The target is an MD-2-related lipid-recognition domain-containing protein from Cloeon dipterum.

Target sequence: MKYFLLLLAVAASVHATEVRPCQQGVKFAEDDVKITNCAVPPCRLRQKSKVGVEIKLKPAENIKSLTTNVFAVVFGVPLPFVGVDGTDACGNIYNADGTTKVGCPLRAGEEYVYKNAFDVLNSYPRIKVDVSWSLSDGSIFNEKVYHCFKIQSRITS

Starting binder: QKKLSEEYAEKQYLRFKNGFKKFVEEVEKNKGKYSKEERKERFKILYKLLESFILAAMEEYNQ

The two are predicted to dock like this:
């Protein structure tokens, strides 16, 4: 009885978030996304809270620079999450077990963990939004996207 | 610093421009699918969102 309950608790703690790939075949790391307190969409984004995101990465190529892109999409219109969108992501890269910051460059075939978070501002409206989170080279033209996921979310009190 | 802010603004302008253009095209193509009131409500939601995100940006940049 005791050991069965312990096993259930451990299993629950490792559940990845059910996310969708970005449109148009942008690269997506399967089953490697964890969002704070969210296993199945819609993710509840409580106003005045901080929401954490972890992404397991195994790049197919060497990556010299990395930028975080985060925006809410409603009716196809993207609006950025200020404070996290457009920021350097090299400072968010950890070794495979997530304990040590290693930064850029990322070596092809090696495993890393990306860790970041964003604030859900009290001024955001309480509506359903589709959140897009991507890691890219940050270029304005011909932007190279290394990972991208979407997750239906609901901003609440 | 300053140059990075200009590049960021350009990127956001292009994202918004492209997204909003697609939104308007979708509304035009689906006039018969959506009632007049439904179309107005969608624009009101986007307006409220835009206002909220502008206010958030003002708070972030004034810190």

All structures and binding outcomes here are computed predictions, untested by experiment.

## Variant 1

What does Lys11→Arg do to the binder, where the first-helix lysine hydrogen-bonds to target Asn69 and forms a salt bridge with Glu143?

Result: Predicted binding is essentially unchanged, and the parent sequence stays. Arginine keeps both interactions, and reaching target Gly138 and Ile140 brings no evident benefit.

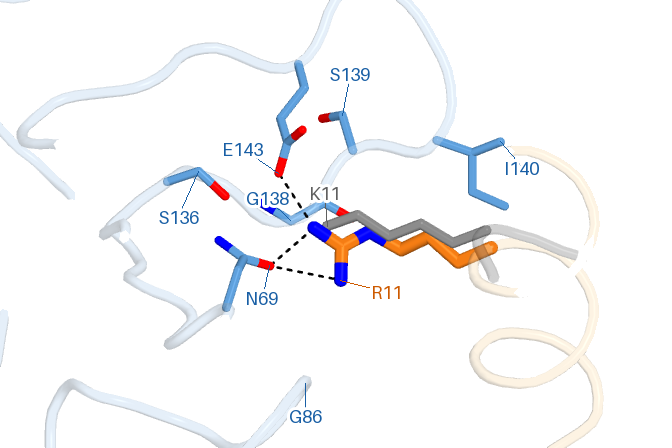
Lys11→Arg near target Asn69, Ile140 and Glu143, with the old side chain gray, the new one orange and target residues blue. Here and below, any dashes link polar atoms that lie close in one sampled model; the text counts only contacts that most of the models share.

## Variant 2

What follows from Gln1→Met, Lys22→Met and Leu46→Phe? Only the leucine, on the binder's second helix, has steady contacts: target Val74, Phe75 and Val77.

Result: A large predicted gain makes this the parent sequence. Met22 meets target Val77 and Pro78, Phe46 touches Val77, and Met1 stays free. Binder Tyr8 shifts its hydrogen bonding to the target backbone. Fuller coverage of a hydrophobic strand may help, though no substitution is tested separately.

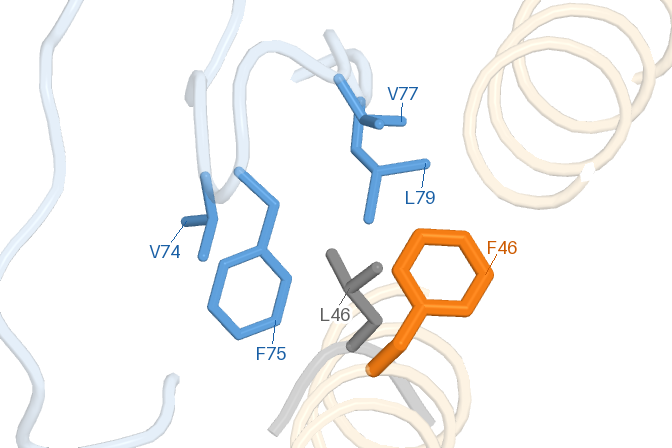
Leu46→Phe beside target Val74, Phe75, Val77 and Leu79.

## Variant 3

How does the binder take Tyr8→Leu, Phe46→Met, Leu55→Val and Tyr61→Trp? Tyr8 hydrogen-bonds to the backbone of target Gly83 and Asp85, Phe46 touches Val77, Leu55 grazes Ser123, and Tyr61 has no steady partner.

Result: The calculation disfavors the set. Leu8 touches target Gly86 and Thr87, Met46 moves to Phe75 and Leu79, and Val55 and Trp61 make no lasting contact. Losing the tyrosine's hydrogen bonds plausibly contributes.

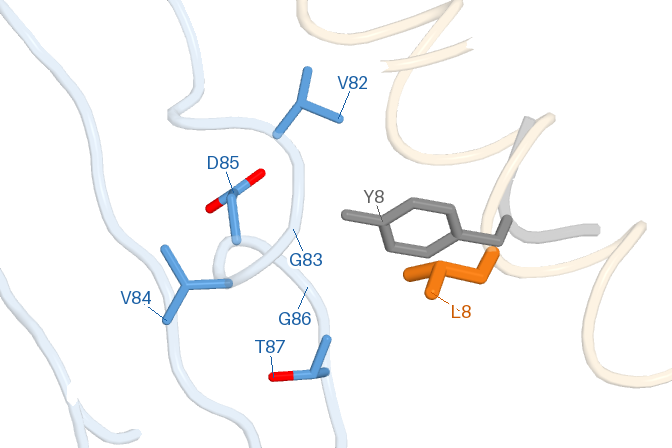
Tyr8→Leu by target Gly83, Asp85, Gly86 and Thr87.

## Variant 4

What about Tyr8→Asn alone, replacing the binder ring that lies on target Gly86 and bonds to the nearby backbone?

Result: The variant is predicted to bind more weakly. Asparagine keeps Gly86 and the Asp85 backbone bond but loses the bond to Gly83, suggesting that tyrosine's reach matters alongside its polarity.

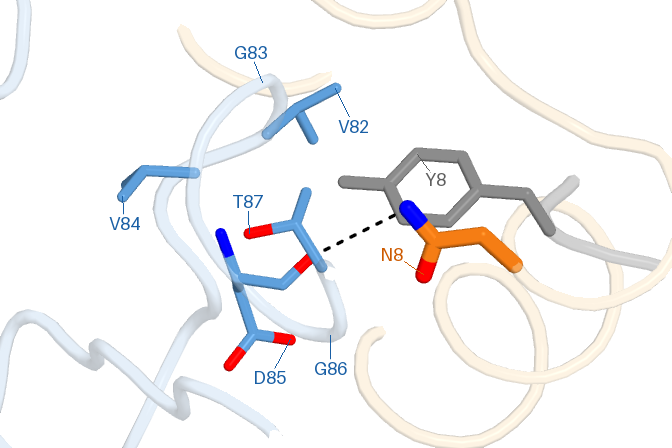
Tyr8→Asn by target Gly83, Asp85 and Gly86.

## Variant 5

What do Gln12→Met, Phe46→Leu, Leu50→Val and Phe53→Glu do together? Binder Gln12 hydrogen-bonds to target Asp85, Phe46 touches Val77, and Leu50 touches Leu79. Phe53 sits among target Ala72, Leu79, Pro80, Phe81, Tyr124 and Pro125.

Result: The predicted loss is large, with no reliable binding arrangement. Placing a charge in Phe53's hydrophobic site is a likely cause, although the other substitutions may contribute.

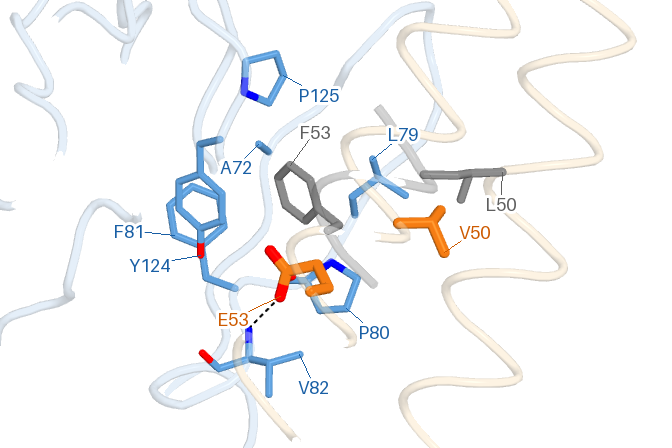
Phe53→Glu and Leu50→Val near target Leu79, Phe81 and Tyr124.

## Variant 6

How do Glu26→Trp, Ile45→Met and Ala56→Thr fare? Binder Glu26 skims target Phe75, Ile45 rests against it, and Ala56 meets Tyr124.

Result: They are strongly disfavored, and the model cannot place the binder with confidence. Crowding is possible, but no contacts are available to identify the cause.

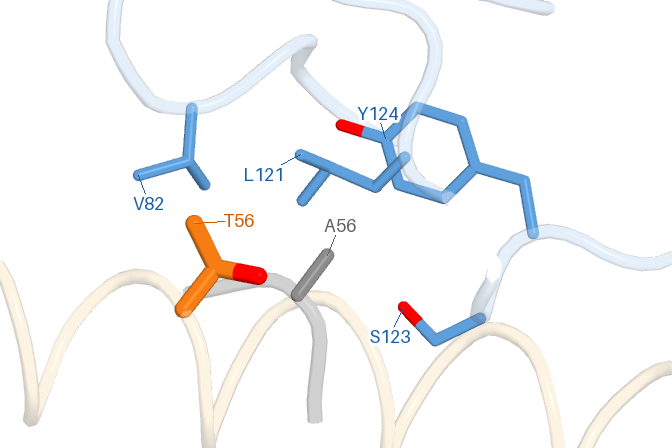
Ala56→Thr near target Leu121, Ser123 and Tyr124.

## Variant 7

What happens with Gln12→Gly, removing a binder side chain that touches target Val82 and hydrogen-bonds to Asp85?

Result: This is predicted to destabilize the complex greatly. Glycine holds no steady contact and may also loosen the first helix.

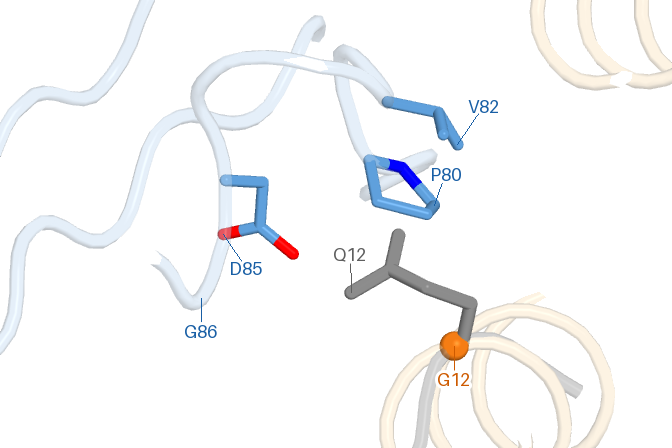
Gln12→Gly opposite target Val82 and Asp85.

## Variant 8

What is the effect of Phe23→Leu, where the binder's first-helix ring lies against target Phe75 and Val77?

Result: There is a predicted loss. Leucine keeps only Val77, and binder Ala56 slips off target Tyr124. The larger aromatic side chain probably covers this hydrophobic patch better.

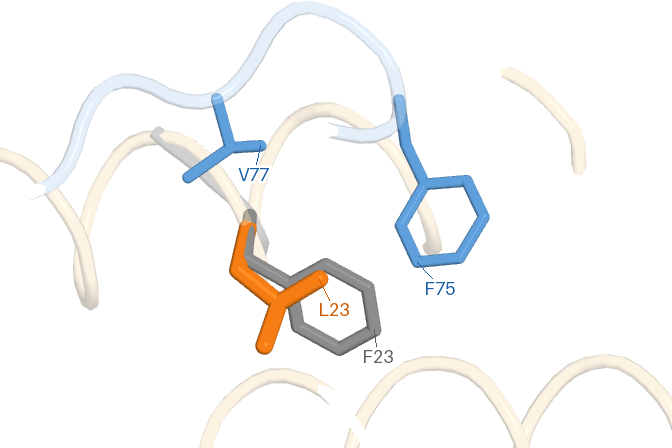
Phe23→Leu beside target Phe75 and Val77.

## Variant 9

What comes of Gln12→Arg, Phe23→Asp and Glu59→Gln? Binder Gln12 bonds to target Asp85, Phe23 covers Phe75 and Val77, and Glu59 hydrogen-bonds to Ser123.

Result: Predicted binding is far weaker, and no dependable complex emerges. Arginine could in principle pair with Asp85, but aspartate is a poor match for Phe23's nonpolar partners. The individual effects remain unresolved.

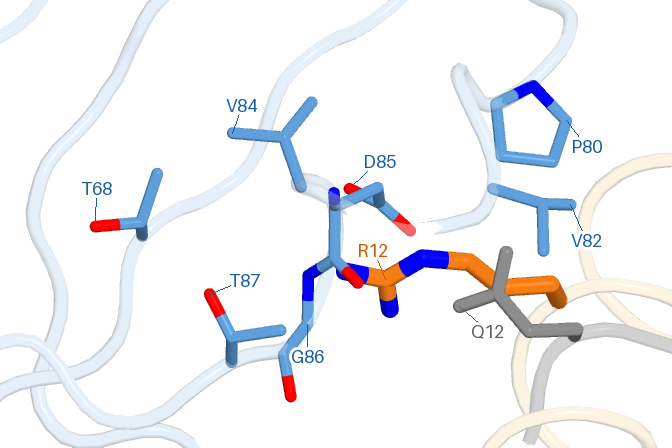
Gln12→Arg, laid onto the parent's pose, near target Val82 and Asp85.

## Variant 10

How does Ala56→Leu affect a small second-helix residue that touches target Tyr124?

Result: It is predicted to destabilize the complex. Leucine reaches target Val82 and Leu121 instead, while binder Phe46 loses Val77 and Leu49 loses Val74. The added bulk may displace the helix.

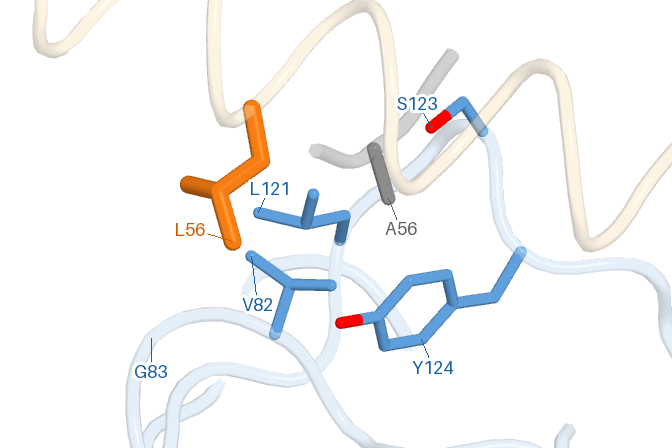
Ala56→Leu among target Val82, Leu121 and Tyr124.

## Variant 11

Does Leu55→His matter, at a binder position that only brushes target Ser123?

Result: The calculation shows no clear preference, so the parent sequence stands. Histidine is equally peripheral, which probably explains the tolerance.

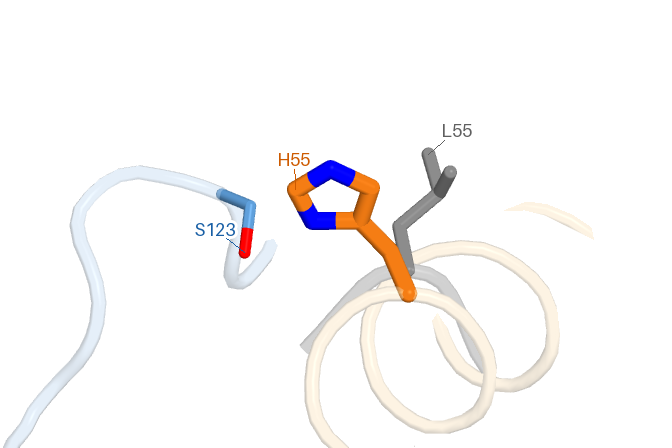
Leu55→His near target Ser123.

## Variant 12

What does Leu49→Ile change, where the binder's leucine contacts target Val74, Leu79 and Pro125?

Result: The variant is predicted to bind more tightly and becomes the parent sequence. Isoleucine contacts target Ile127 instead, binder Ala56 and Glu59 reach Leu121, and Lys11 bonds to the Gly86 backbone. The different branching may let the helices settle more snugly.

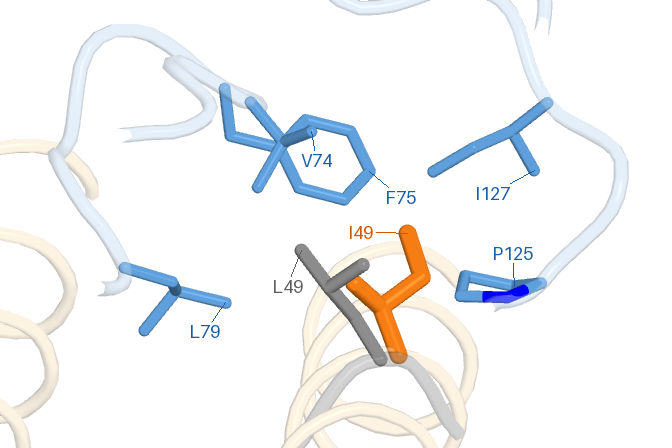
Leu49→Ile among target Val74, Leu79, Pro125 and Ile127.

## Variant 13

How do Arg42→Tyr, Ser52→Asn, Leu55→Ala and Ala57→Glu act together? These second-helix residues respectively touch target Phe75, Pro125, Ser123 (faintly) and Val82.

Result: A large predicted loss leaves the binder's placement uncertain. Larger polar side chains at 52 and 57 may fit poorly against nonpolar partners, but neither is tested alone.

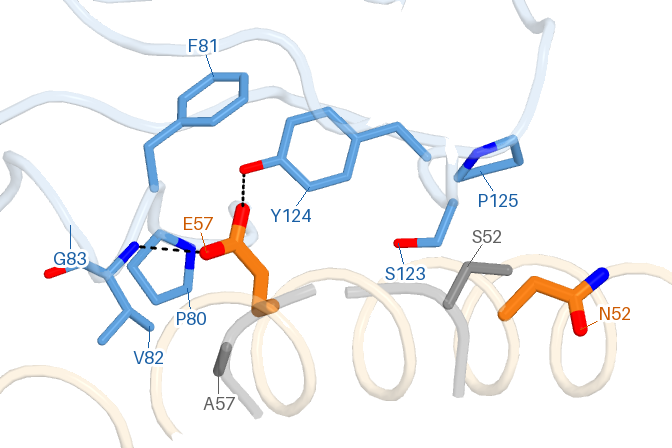
Ala57→Glu and Ser52→Asn near target Val82, Tyr124 and Pro125.

## Variant 14

What about Ala56→Val, with the binder's alanine now touching target Leu121, Ser123 and Tyr124?

Result: The calculation disfavors it. Valine keeps those partners, but binder Glu59 loses Leu121 and its bond to the Ser123 backbone, and Lys11 loses its Gly86 bond. Extra bulk may disturb this parent's fit.

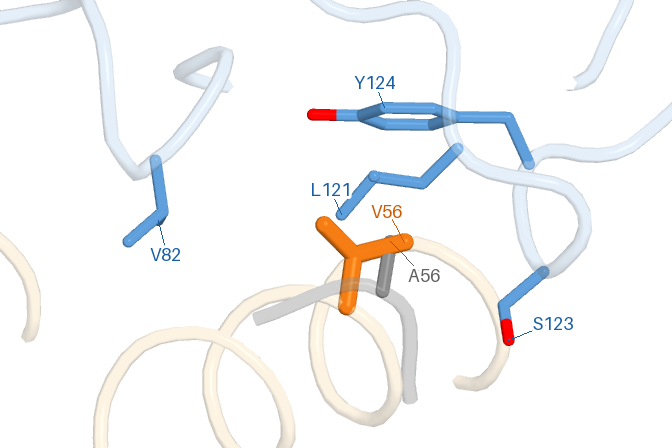
Ala56→Val against target Leu121, Ser123 and Tyr124.

## Variant 15

What follows from Met1→Arg, Lys11→Tyr, Glu26→Asp and Ala57→Lys? Binder Met1 is free, Lys11 bonds to the backbone of target Gly86, Glu26 grazes Phe75, and Ala57 touches Val82.

Result: The set is predicted to destabilize the complex severely, leaving no trustworthy arrangement. As in variant 13, a charge replaces Ala57 beside a valine, a possible but unproven cause.

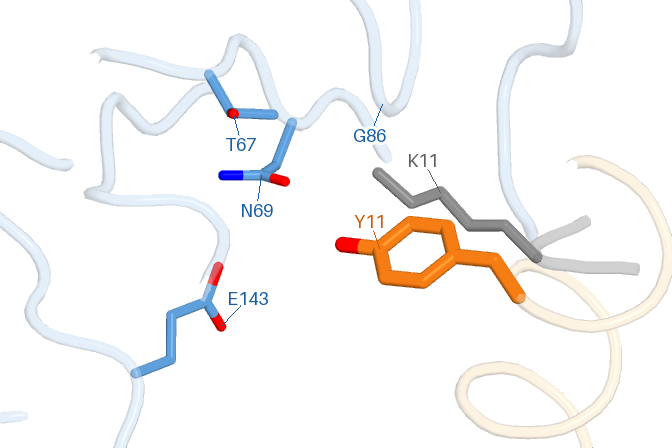
Lys11→Tyr, laid onto the parent's pose, near target Asn69, Gly86 and Glu143.

## Variant 16

What do Ser35→Thr, Phe43→Thr, Ile45→Glu and Ala56→Val do? Binder Ser35, in a loop, and Phe43 lack steady target contacts. Ile45 touches target Phe75, and Ala56 meets Leu121, Ser123 and Tyr124.

Result: The combination gives a predicted gain and is kept. Both threonines stay off the interface, Glu45 retains target Phe75, Val56 keeps Ser123 and Tyr124, and binder Phe46 gains Val74. Since Val56 alone is disfavored, the benefit presumably depends on the accompanying substitutions, though the contacts do not explain how.

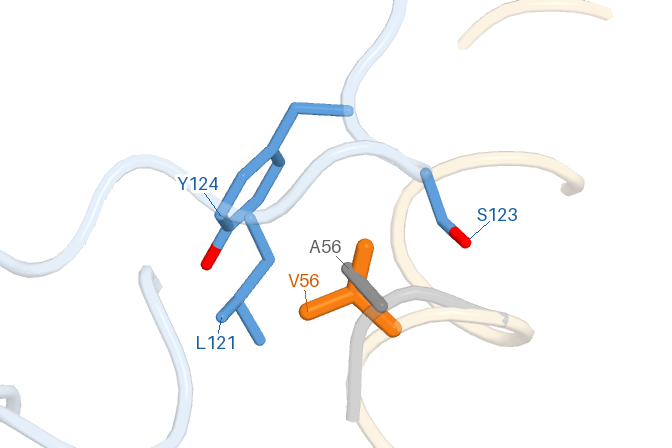
Ala56→Val beside target Leu121, Ser123 and Tyr124.

## What the target wants

The best design combines variants 2, 12 and 16. It is predicted to bind far more tightly than the start, with a confidently modelled interface.

Final binder: MKKLSEEYAEKQYLRFKNGFKMFVEEVEKNKGKYTKEERKERTKEFYKILESFILVAMEEYNQ

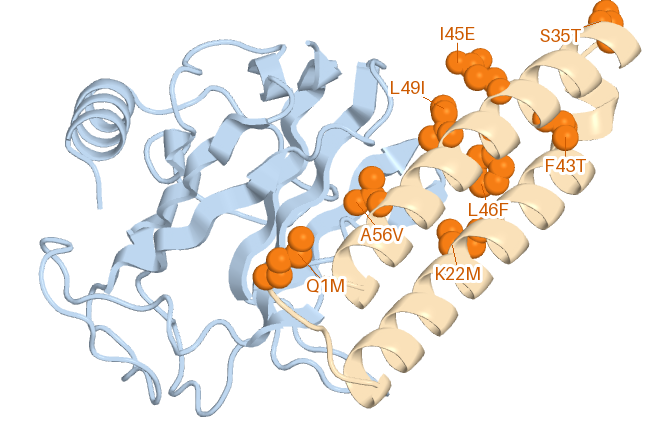
The final complex, with the target pale blue, the binder pale orange and side chains that differ from the start as orange spheres.

The predictions favor hydrophobic coverage of the target from Val74 to Val82. Binder Met22, Phe23 and Phe46 gather around target Val77, Ile49 reaches Val74 and Ile127, and Phe53 lies between Leu79, Phe81 and Tyr124. Single substitutions support phenylalanine over leucine at 23 and isoleucine over leucine at 49.

Around target Asp85, the calculation favors polar side chains with enough reach: Tyr8 for backbone hydrogen bonds and Gln12 for Asp85 itself. Binder Arg15, never varied, adds a salt bridge there and a hydrogen bond to target Asn69.

The predictions argue against shortening binder residues 8, 12 or 23, and against enlarging 56 on its own. Charges at 23, 53 and 57 also look risky, though they appear only in combinations. Arginine at 11 and histidine at 55 are tolerated without predicted benefit.